Scientist: This site on S-ribosylhomocysteine lyase from Eubacteriales mixes hydrophobic strands with charged side chains and exposed loop backbone. How does a 69-residue minibinder cover the greasy parts without stranding polar groups away from water?

The target sequence is: MERIASFCVDHTKLLPGMYLSRQDGPNGEIRTWDIRMKRPNQGQYLSSAAAHTLEHLFATYARNSKYSEGVVYVGPMGCLTGFYLLTTGLSDAEALDLVRSAFLWMASYEGEIPGASAVECGNYLLMDPIAARAEAAAMLPILNALDADHLRY

The starting binder is: RKYFDYETDIDFIIELVEEVVEEHDGDEDEILEIAFDTLKEYGFDDLDEGMYEAIKNLVKIFMKEKKNQ

Predicted starting complex, target first:
Amino acid sequence: MERIASFCVDHTKLLPGMYLSRQDGPNGEIRTWDIRMKRPNQGQYLSSAAAHTLEHLFATYARNSKYSEGVVYVGPMGCLTGFYLLTTGLSDAEALDLVRSAFLWMASYEGEIPGASAVECGNYLLMDPIAARAEAAAMLPILNALDADHLRY
Amino acid sequence: RKYFDYETDIDFIIELVEEVVEEHDGDEDEILEIAFDTLKEYGFDDLDEGMYEAIKNLVKIFMKEKKNQ
Repeated sequence: MERIASFCVDHTKLLPGMYLSRQDGPNGEIRTWDIRMKRPNQGQYLSSAAAHTLEHLFATYARNSKYSEGVVYVGPMGCLTGFYLLTTGLSDAEALDLVRSAFLWMASYEGEIPGASAVECGNYLLMDPIAARAEAAAMLPILNALDADHLRY
Repeated sequence: RKYFDYETDIDFIIELVEEVVEEHDGDEDEILEIAFDTLKEYGFDDLDEGMYEAIKNLVKIFMKEKKNQ
């Protein structure tokens, strides 16, 4: 039985960072990015409210960025240790720039959470902007230390 | 129906959309309807706005690839 690519990663050694998880489509142009914010299986994870807030902020930022046409999807992982970002037609350096810029913005954003209403969101009460800001800020030094040439597991 | 054990649902959705596009002929709206119907059969029947948009984008990308072969 062949395992999917994400199961071939040794999660006991995975550190916070940004990693290319898989490529799909012609010339591998659809890229799935693992934006790992917490070490897996160490009892540390995003609260559901923080992850939900970050989801709204990150998606809003990405769709309004200069990379917006290359953004396919943004969403938290089911295990709540990070986010997936799906891009098309973006280089490693462009994807890293998008993620760095988004987290920098989220770390300082104090406005109303986009899409946080009953009409726009299935659970608009599940939000924690203070926790979300703290989680984004904690990710900044990790993202800033990355090298666009080494975004692989 | 075929059931895969994936770490995340996103890997499954990408592969399913690619398969739907490869196995069916039709315009974008017809393919998209098949993709959502198929996803519903696998339990993805209450998708959020972000995932709806992602699936639309994936269908467009894979259809463009199929047409350009």

Colleague: It begins with helices 1 and 3 against the target's strands, around I30, V72, Y73 and L86. Structures and binding changes alike are computed, not measured, and reflect how a model rates each variant's interface. Every variant is built on and compared with the best design so far, the reference.

Scientist: In the binder, Y6 has no steady contact, while A54 rests on target V72 and Y73. What do Y6W and A54W do?

Colleague: The variant ranks far worse, and the model cannot place it reliably. Tryptophan may be too bulky for the space alanine occupies, though either mutation could be responsible.

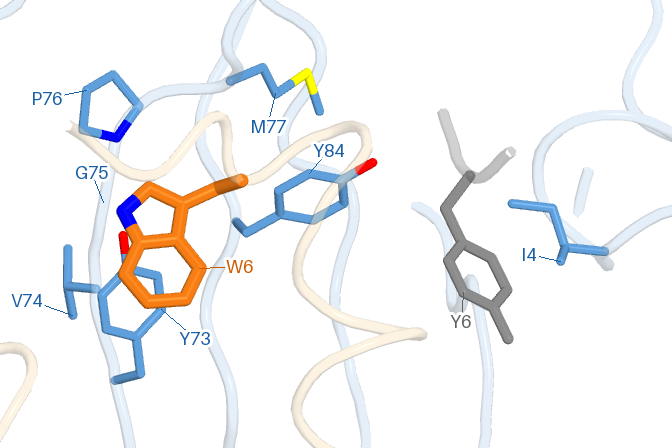
Y6W overlaid on the earlier pose near target Y73, M77 and Y84, with the old side chain gray, the new one orange and target residues blue. Each close-up shows one of several predicted models, with close polar atoms joined by dashes; the text follows the consensus of the predictions, so the two can differ.

Scientist: What about A54G, removing that methyl group from against target V72 and Y73?

Colleague: Predicted affinity increases, making this the reference. Glycine only grazes those two residues, so the contacts do not explain the gain.

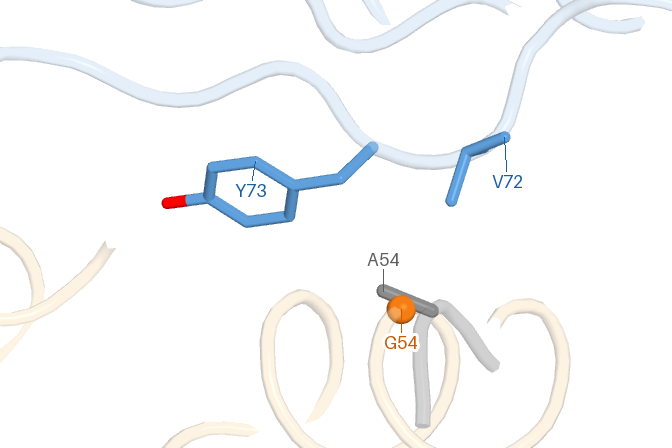
A54G beside target V72 and Y73.

Scientist: Next come V17T, at a helix 1 position without steady contact, and F62W, where helix 3 meets target I30.

Colleague: The calculation favors the pair, and both are kept. Binder W62 reaches target D24 and G25 as well as I30, while T17 finds no lasting partner. The broader ring plausibly helps by covering more surface, but its effect is not isolated.

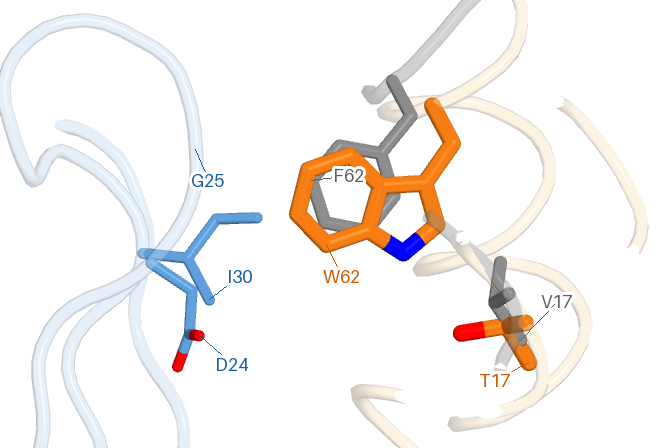
F62W and V17T, with target D24, G25 and I30.

Scientist: How about F4Q, I10F and L58I? Binder F4 has no regular partner, I10 lies on target Y73, Y84 and L86, and L58 on target I30, V72 and L86.

Colleague: This is expected to be a much weaker binder, with no dependable pose. Reshaping two hydrophobic contacts at once may spoil the fit against the strands.

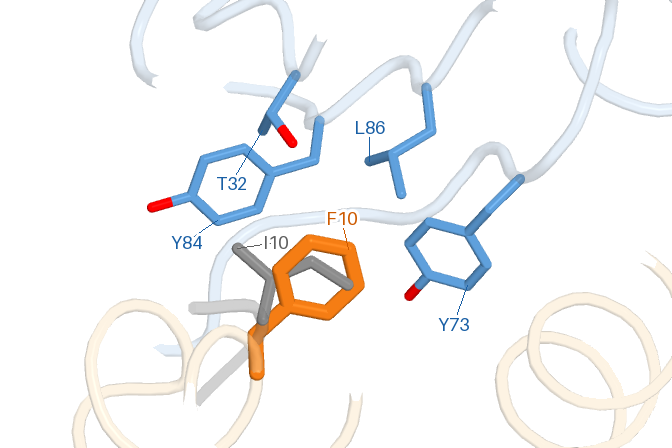
I10F among target T32, Y73, Y84 and L86.

Scientist: Binder D11 forms a salt bridge with target R22 and hydrogen bonds to A5 and S6. What if D11N accompanies L58K, at that same hydrophobic patch?

Colleague: Predicted affinity decreases sharply, and the binder's placement is uncertain. Losing a charge pair and pushing lysine into a nonpolar patch could both be costly.

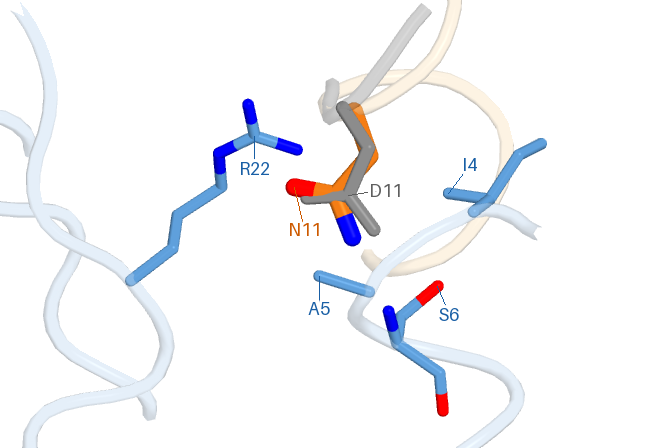
D11N superimposed on the earlier pose, near target I4, A5, S6 and R22.

Scientist: And L58V alone, changing the leucine over target I30, V72 and L86?

Colleague: It ranks far worse. Valine only brushes target I30 and V72 and no longer reaches L86. Being hydrophobic is apparently insufficient here: the side chain seems to need leucine's reach.

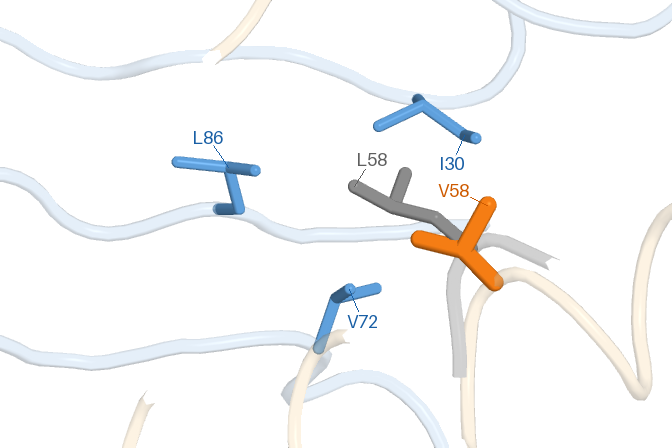
L58V facing target I30, V72 and L86.

Scientist: Binder loop residue D48 sits near the like-charged target E55, and G50 in helix 3 skims target R63 and Y73. What follows from D48N with G50Y?

Colleague: The variant is expected to be a stronger binder and becomes the reference. N48 hydrogen bonds to target E55, while Y50 lies against target E55, H56 and A59 and hydrogen bonds to H56. The amide probably relieves repulsion, and tyrosine offers the target helix both a flat surface and a polar tip. Either could account for the gain.

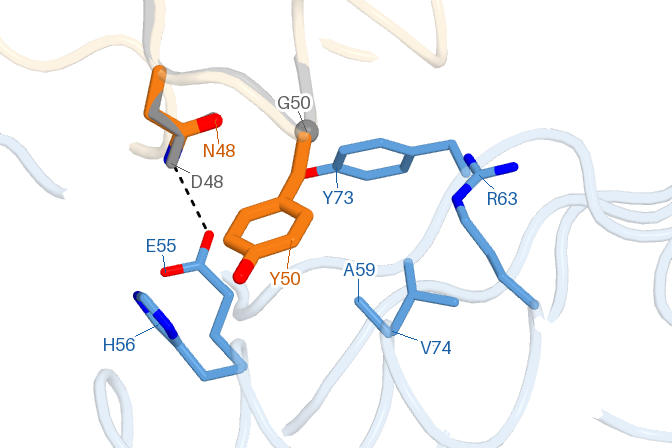
G50Y and D48N near target E55, H56, A59 and R63.

Scientist: What does L58D do to the contact with target I30 and V72?

Colleague: The calculation strongly disfavors it and settles on no clear pose. Aspartate is short and costly to strip of water, which likely makes it a poor partner for these nonpolar residues.

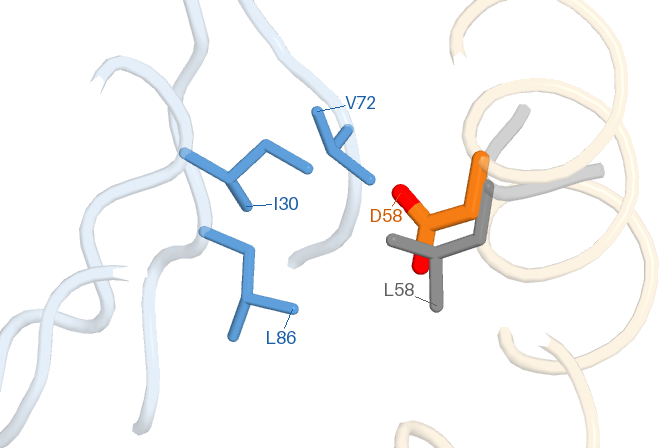
L58D overlaid on the earlier pose beside target I30, V72 and L86.

Scientist: Take T8L with W62S. Binder T8 touches target I4, and W62 covers target G25 and I30.

Colleague: Predicted affinity falls steeply, leaving no trustworthy arrangement to inspect. Serine cannot cover what tryptophan does, a plausible cause, although T8L may contribute.

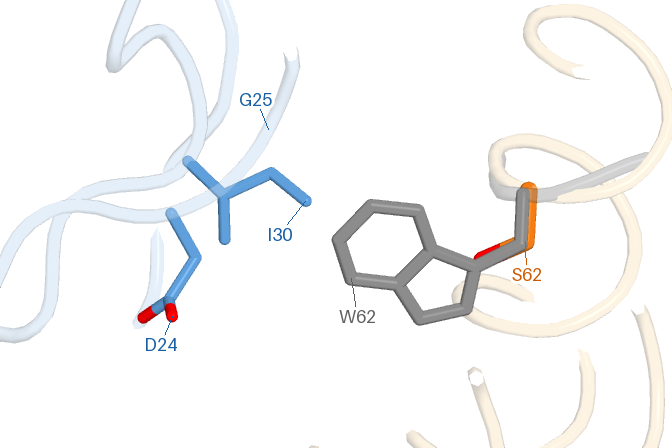
W62S placed on the earlier pose, with target D24, G25 and I30.

Scientist: Now Y6E and G54A. The binder's loop tyrosine still lacks a steady partner, and its glycine grazes target V72 and Y73.

Colleague: This ranks better, and both carry forward. E6 lightly touches target G78 and Y84, and A54 sits on target Y73. The binder's N-terminal loop also engages: Y3 meets target E55, the F4 backbone hydrogen bonds to target Y73, and D5 meets target M77, though N48 loses its hydrogen bond. Since glycine outranks alanine in the earlier setting, the gain may come from the loop, or the preference at 54 may depend on context.

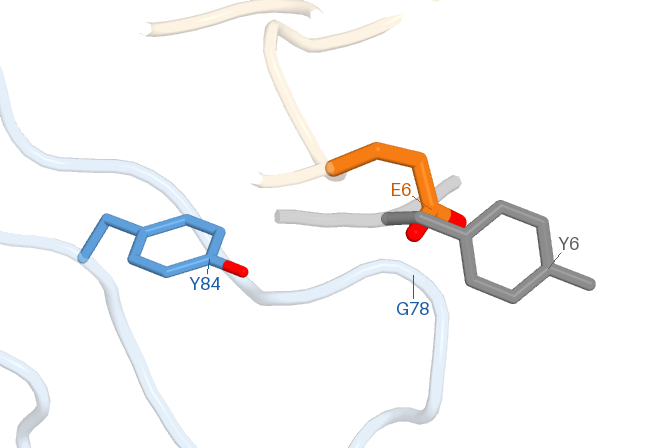
Y6E beside target G78 and Y84.

Scientist: In helix 3, M51 just reaches target Y73, and E53 skims target R63 and V72. How do M51R and E53D fare?

Colleague: They rank far worse. R51 presses on target Y73 and D53 brushes R63, but the binder shifts, losing the contacts of Y3 and the F4 backbone bond. Those losses may outweigh the contacts gained elsewhere.

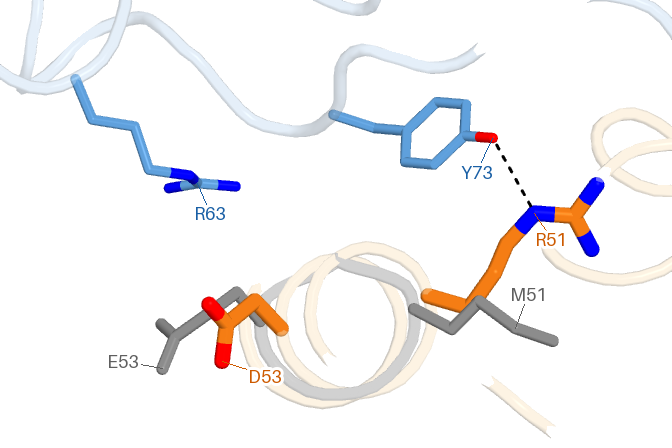
E53D and M51R with target R63 and Y73.

Scientist: Suppose those positions take M51L and E53R, together with Y50K. Binder Y50 currently contacts target E55, H56, A59 and R63.

Colleague: A much weaker binder is expected. K50 forms a salt bridge with target E55 but lacks the H56 hydrogen bond. L51 leans on target Y73, and R53 puts positive charge beside target R63. Binder Y3 and F4 lose contacts too, so new charge pairs seem insufficient compensation.

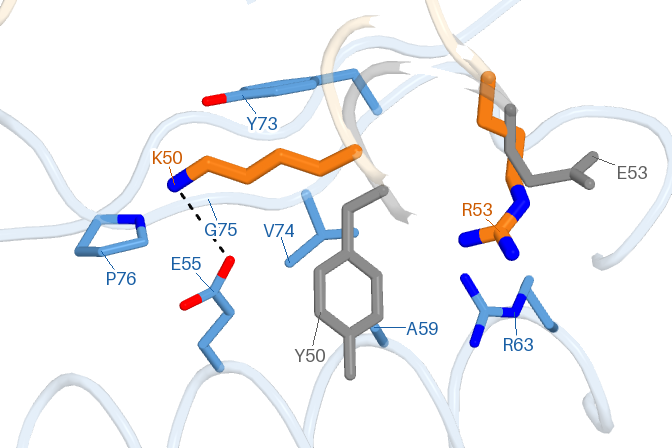
Y50K and E53R near target E55, A59, R63 and Y73.

Scientist: Binder E7, in helix 1, touches target I4 and hydrogen bonds to S21 and, through its backbone, Y84. What about E7W?

Colleague: Predicted affinity decreases. Tryptophan rests on target S6 without those hydrogen bonds, and the neighboring binder loop rearranges its backbone bonds. Glutamate's polar contacts probably help position this end of the helix.

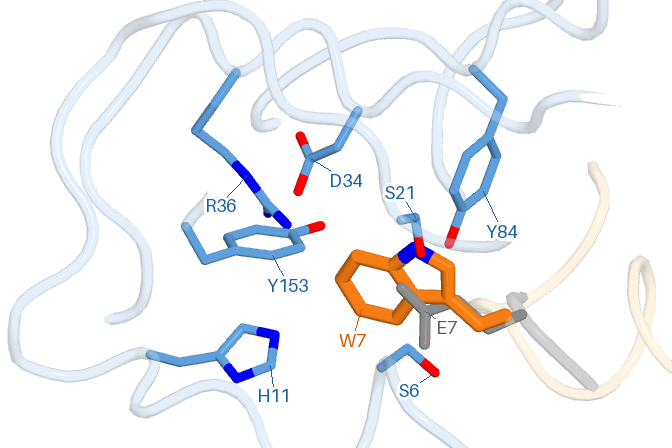
E7W among target S6, S21, R36 and Y84.

Scientist: Consider Y3F, I10L and Y50A. Binder Y3 hydrogen bonds to target E55 and touches P76, I10 meets target L86, and Y50 lies along the target helix around H56.

Colleague: The calculation disfavors them. F3 has no steady contact, L10 lies on target Y73 and Y84, and A50 touches only Y73. Both tyrosine hydroxyls and their hydrogen bonds are gone, a likely cost, though the three effects cannot be separated.

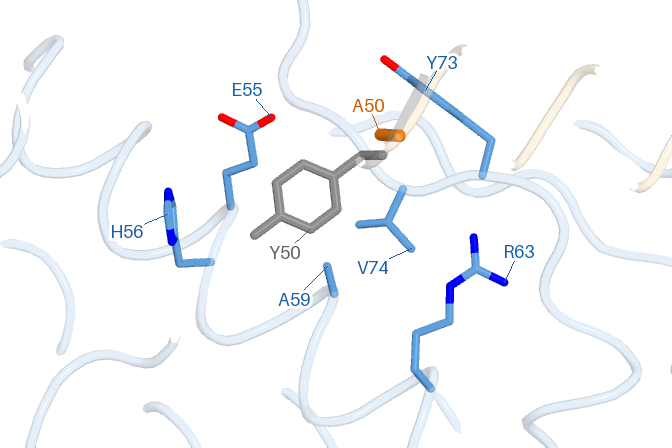
Y50A with target E55, H56, A59 and Y73.

Scientist: What about D5I with Y50R, replacing that same tyrosine? Binder D5 contacts target M77 and G78, pairing backbones with G78.

Colleague: That variant ranks far worse. I5 makes backbone bonds to target P76 and G78, and R50 touches target E55, A59 and Y73 but misses H56. Losing that bond, along with the rearrangement of binder Y3 and F4, may be the reason.

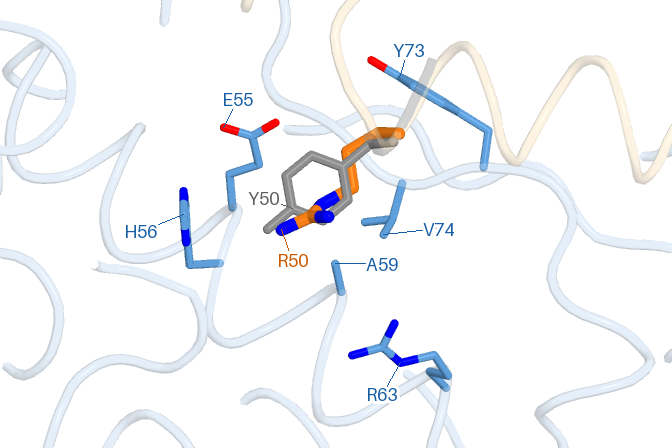
Y50R near target E55, H56, A59 and Y73.

Scientist: Binder F4 lies against target Y73 and bonds to it through the backbone, while M51 grazes the same ring. What happens with F4G and M51Y?

Colleague: Predicted affinity decreases greatly. Y51 settles on target Y73, but G4 holds no contact, the pose moves, and binder Y3 and D5 lose packing. Glycine may leave the loop too flexible, or the new tyrosine may displace it.

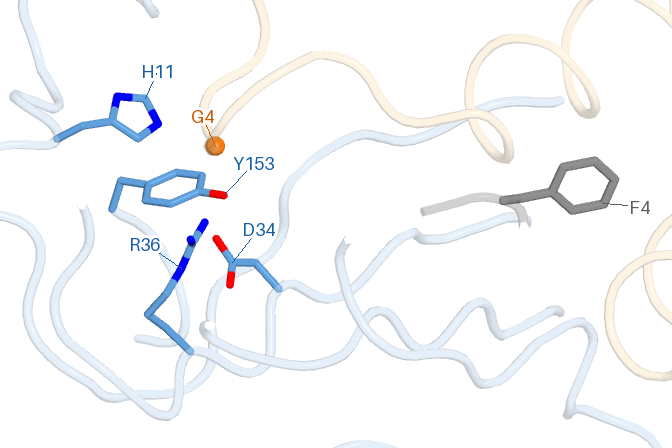
F4G with the old binder laid onto the new pose, near target H11, D34, R36 and Y153.

Scientist: And N48K with M51K? Binder N48 now has no steady partner, and M51 has only that light touch on target Y73.

Colleague: The pair is heavily disfavored by the calculation. K48 makes no salt bridge with target E55, and K51 merely skims Y73. The binder shifts and again loses Y3 and F4 contacts, though the lysines' own contacts do not show why.

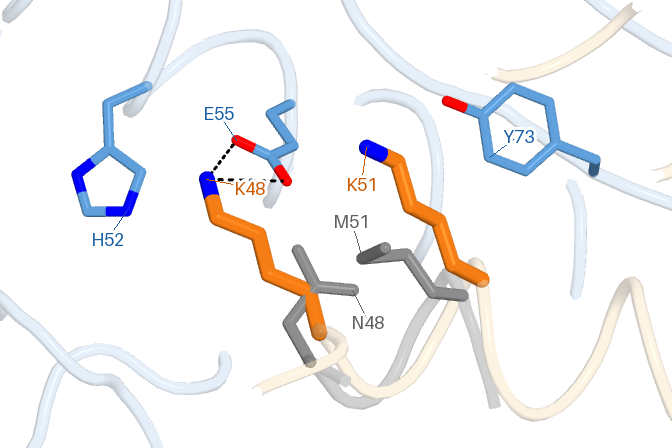
M51K and N48K with target H52, E55 and Y73.

Scientist: What of D5E, D11E and E49Q? Binder D5 sits on target M77 and G78, while D11 and E49 form salt bridges with target R22 and R63, respectively.

Colleague: Predicted affinity increases, and this becomes the reference. E5 retains the backbone bond to target G78, E11 still touches R22, and Q49 brushes H56, R63 and E120. Both salt bridges disappear, while binder N48 regains its hydrogen bond to target E55. That bond may help, but the contacts give no clear explanation.

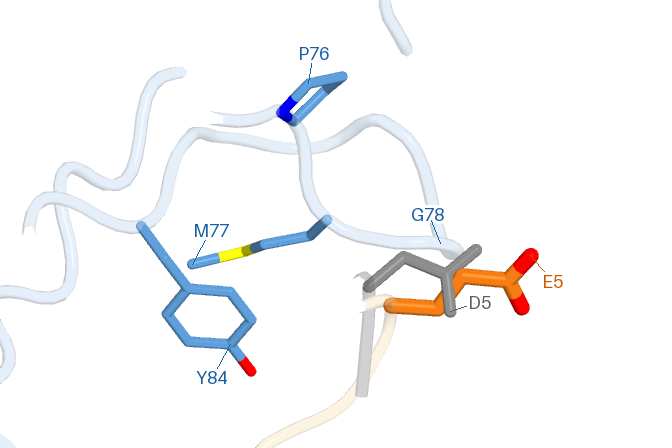
D5E beside target P76, M77, G78 and Y84.

Scientist: How about F4M, E11I and Y50N? Those residues currently meet target Y73, R22 and the helix around H56, respectively.

Colleague: The variant ranks worse. M4 and I11 keep the same partners, while N50 hydrogen bonds to target E55 and the V74 backbone, leaving H56 and A59. Losing tyrosine's coverage is a plausible cause, although binder W62 also comes off target I30.

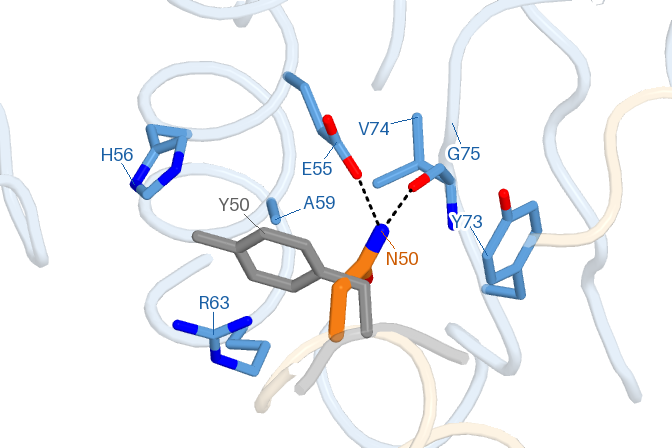
Y50N among target E55, H56, A59, Y73 and V74.

Scientist: Which design is best overall?

Colleague: The one carrying D5E, Y6E, D11E, V17T, D48N, E49Q, G50Y and F62W, with alanine restored at 54. It ranks far better than the start, and its interface is predicted with confidence.

Its sequence is: RKYFEEETDIEFIIELTEEVVEEHDGDEDEILEIAFDTLKEYGFDDLNQYMYEAIKNLVKIWMKEKKNQ

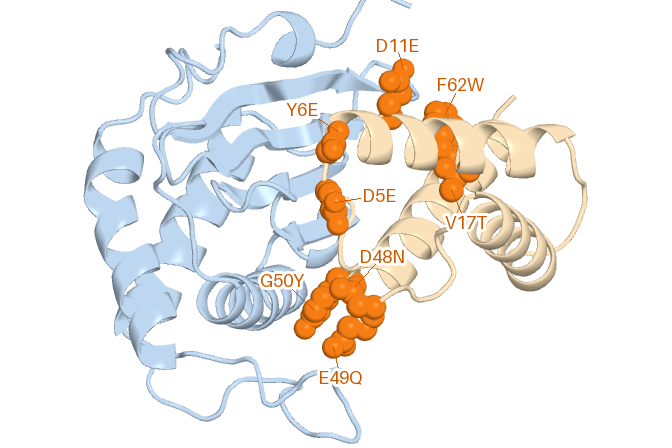
The whole final complex, with the target pale blue, the binder pale orange and side chains that differ from the start as orange spheres.

Scientist: So what does this target want from a binder?

Colleague: The predictions favor closely fitted hydrophobic groups over the strands. The clearest case is leucine at binder position 58, against target I30 and V72. Around it, the favored design has I10 on target Y84 and L86, a broad ring at 62 over target G25 and I30, and a small residue at 54 beside target Y73.

At the polar edges, they favor hydrogen bonding: binder E7 to target S21, tyrosine at 50 to target H56, and a neutral amide at 48 to target E55. The binder's N-terminal loop adds Y3 against target E55 and P76, plus backbone bonds from positions 4 and 5 to target Y73 and G78.

They argue against shortening or charging binder position 58, putting tryptophan at 7 or 54, shrinking 62, and replacing Y50 or even the lightly engaged M51. Of those warnings, only the ones for 58 and 7 rest on single mutations. Extra salt bridges do not reliably raise predicted affinity, especially when the N-terminal loop loses its hold.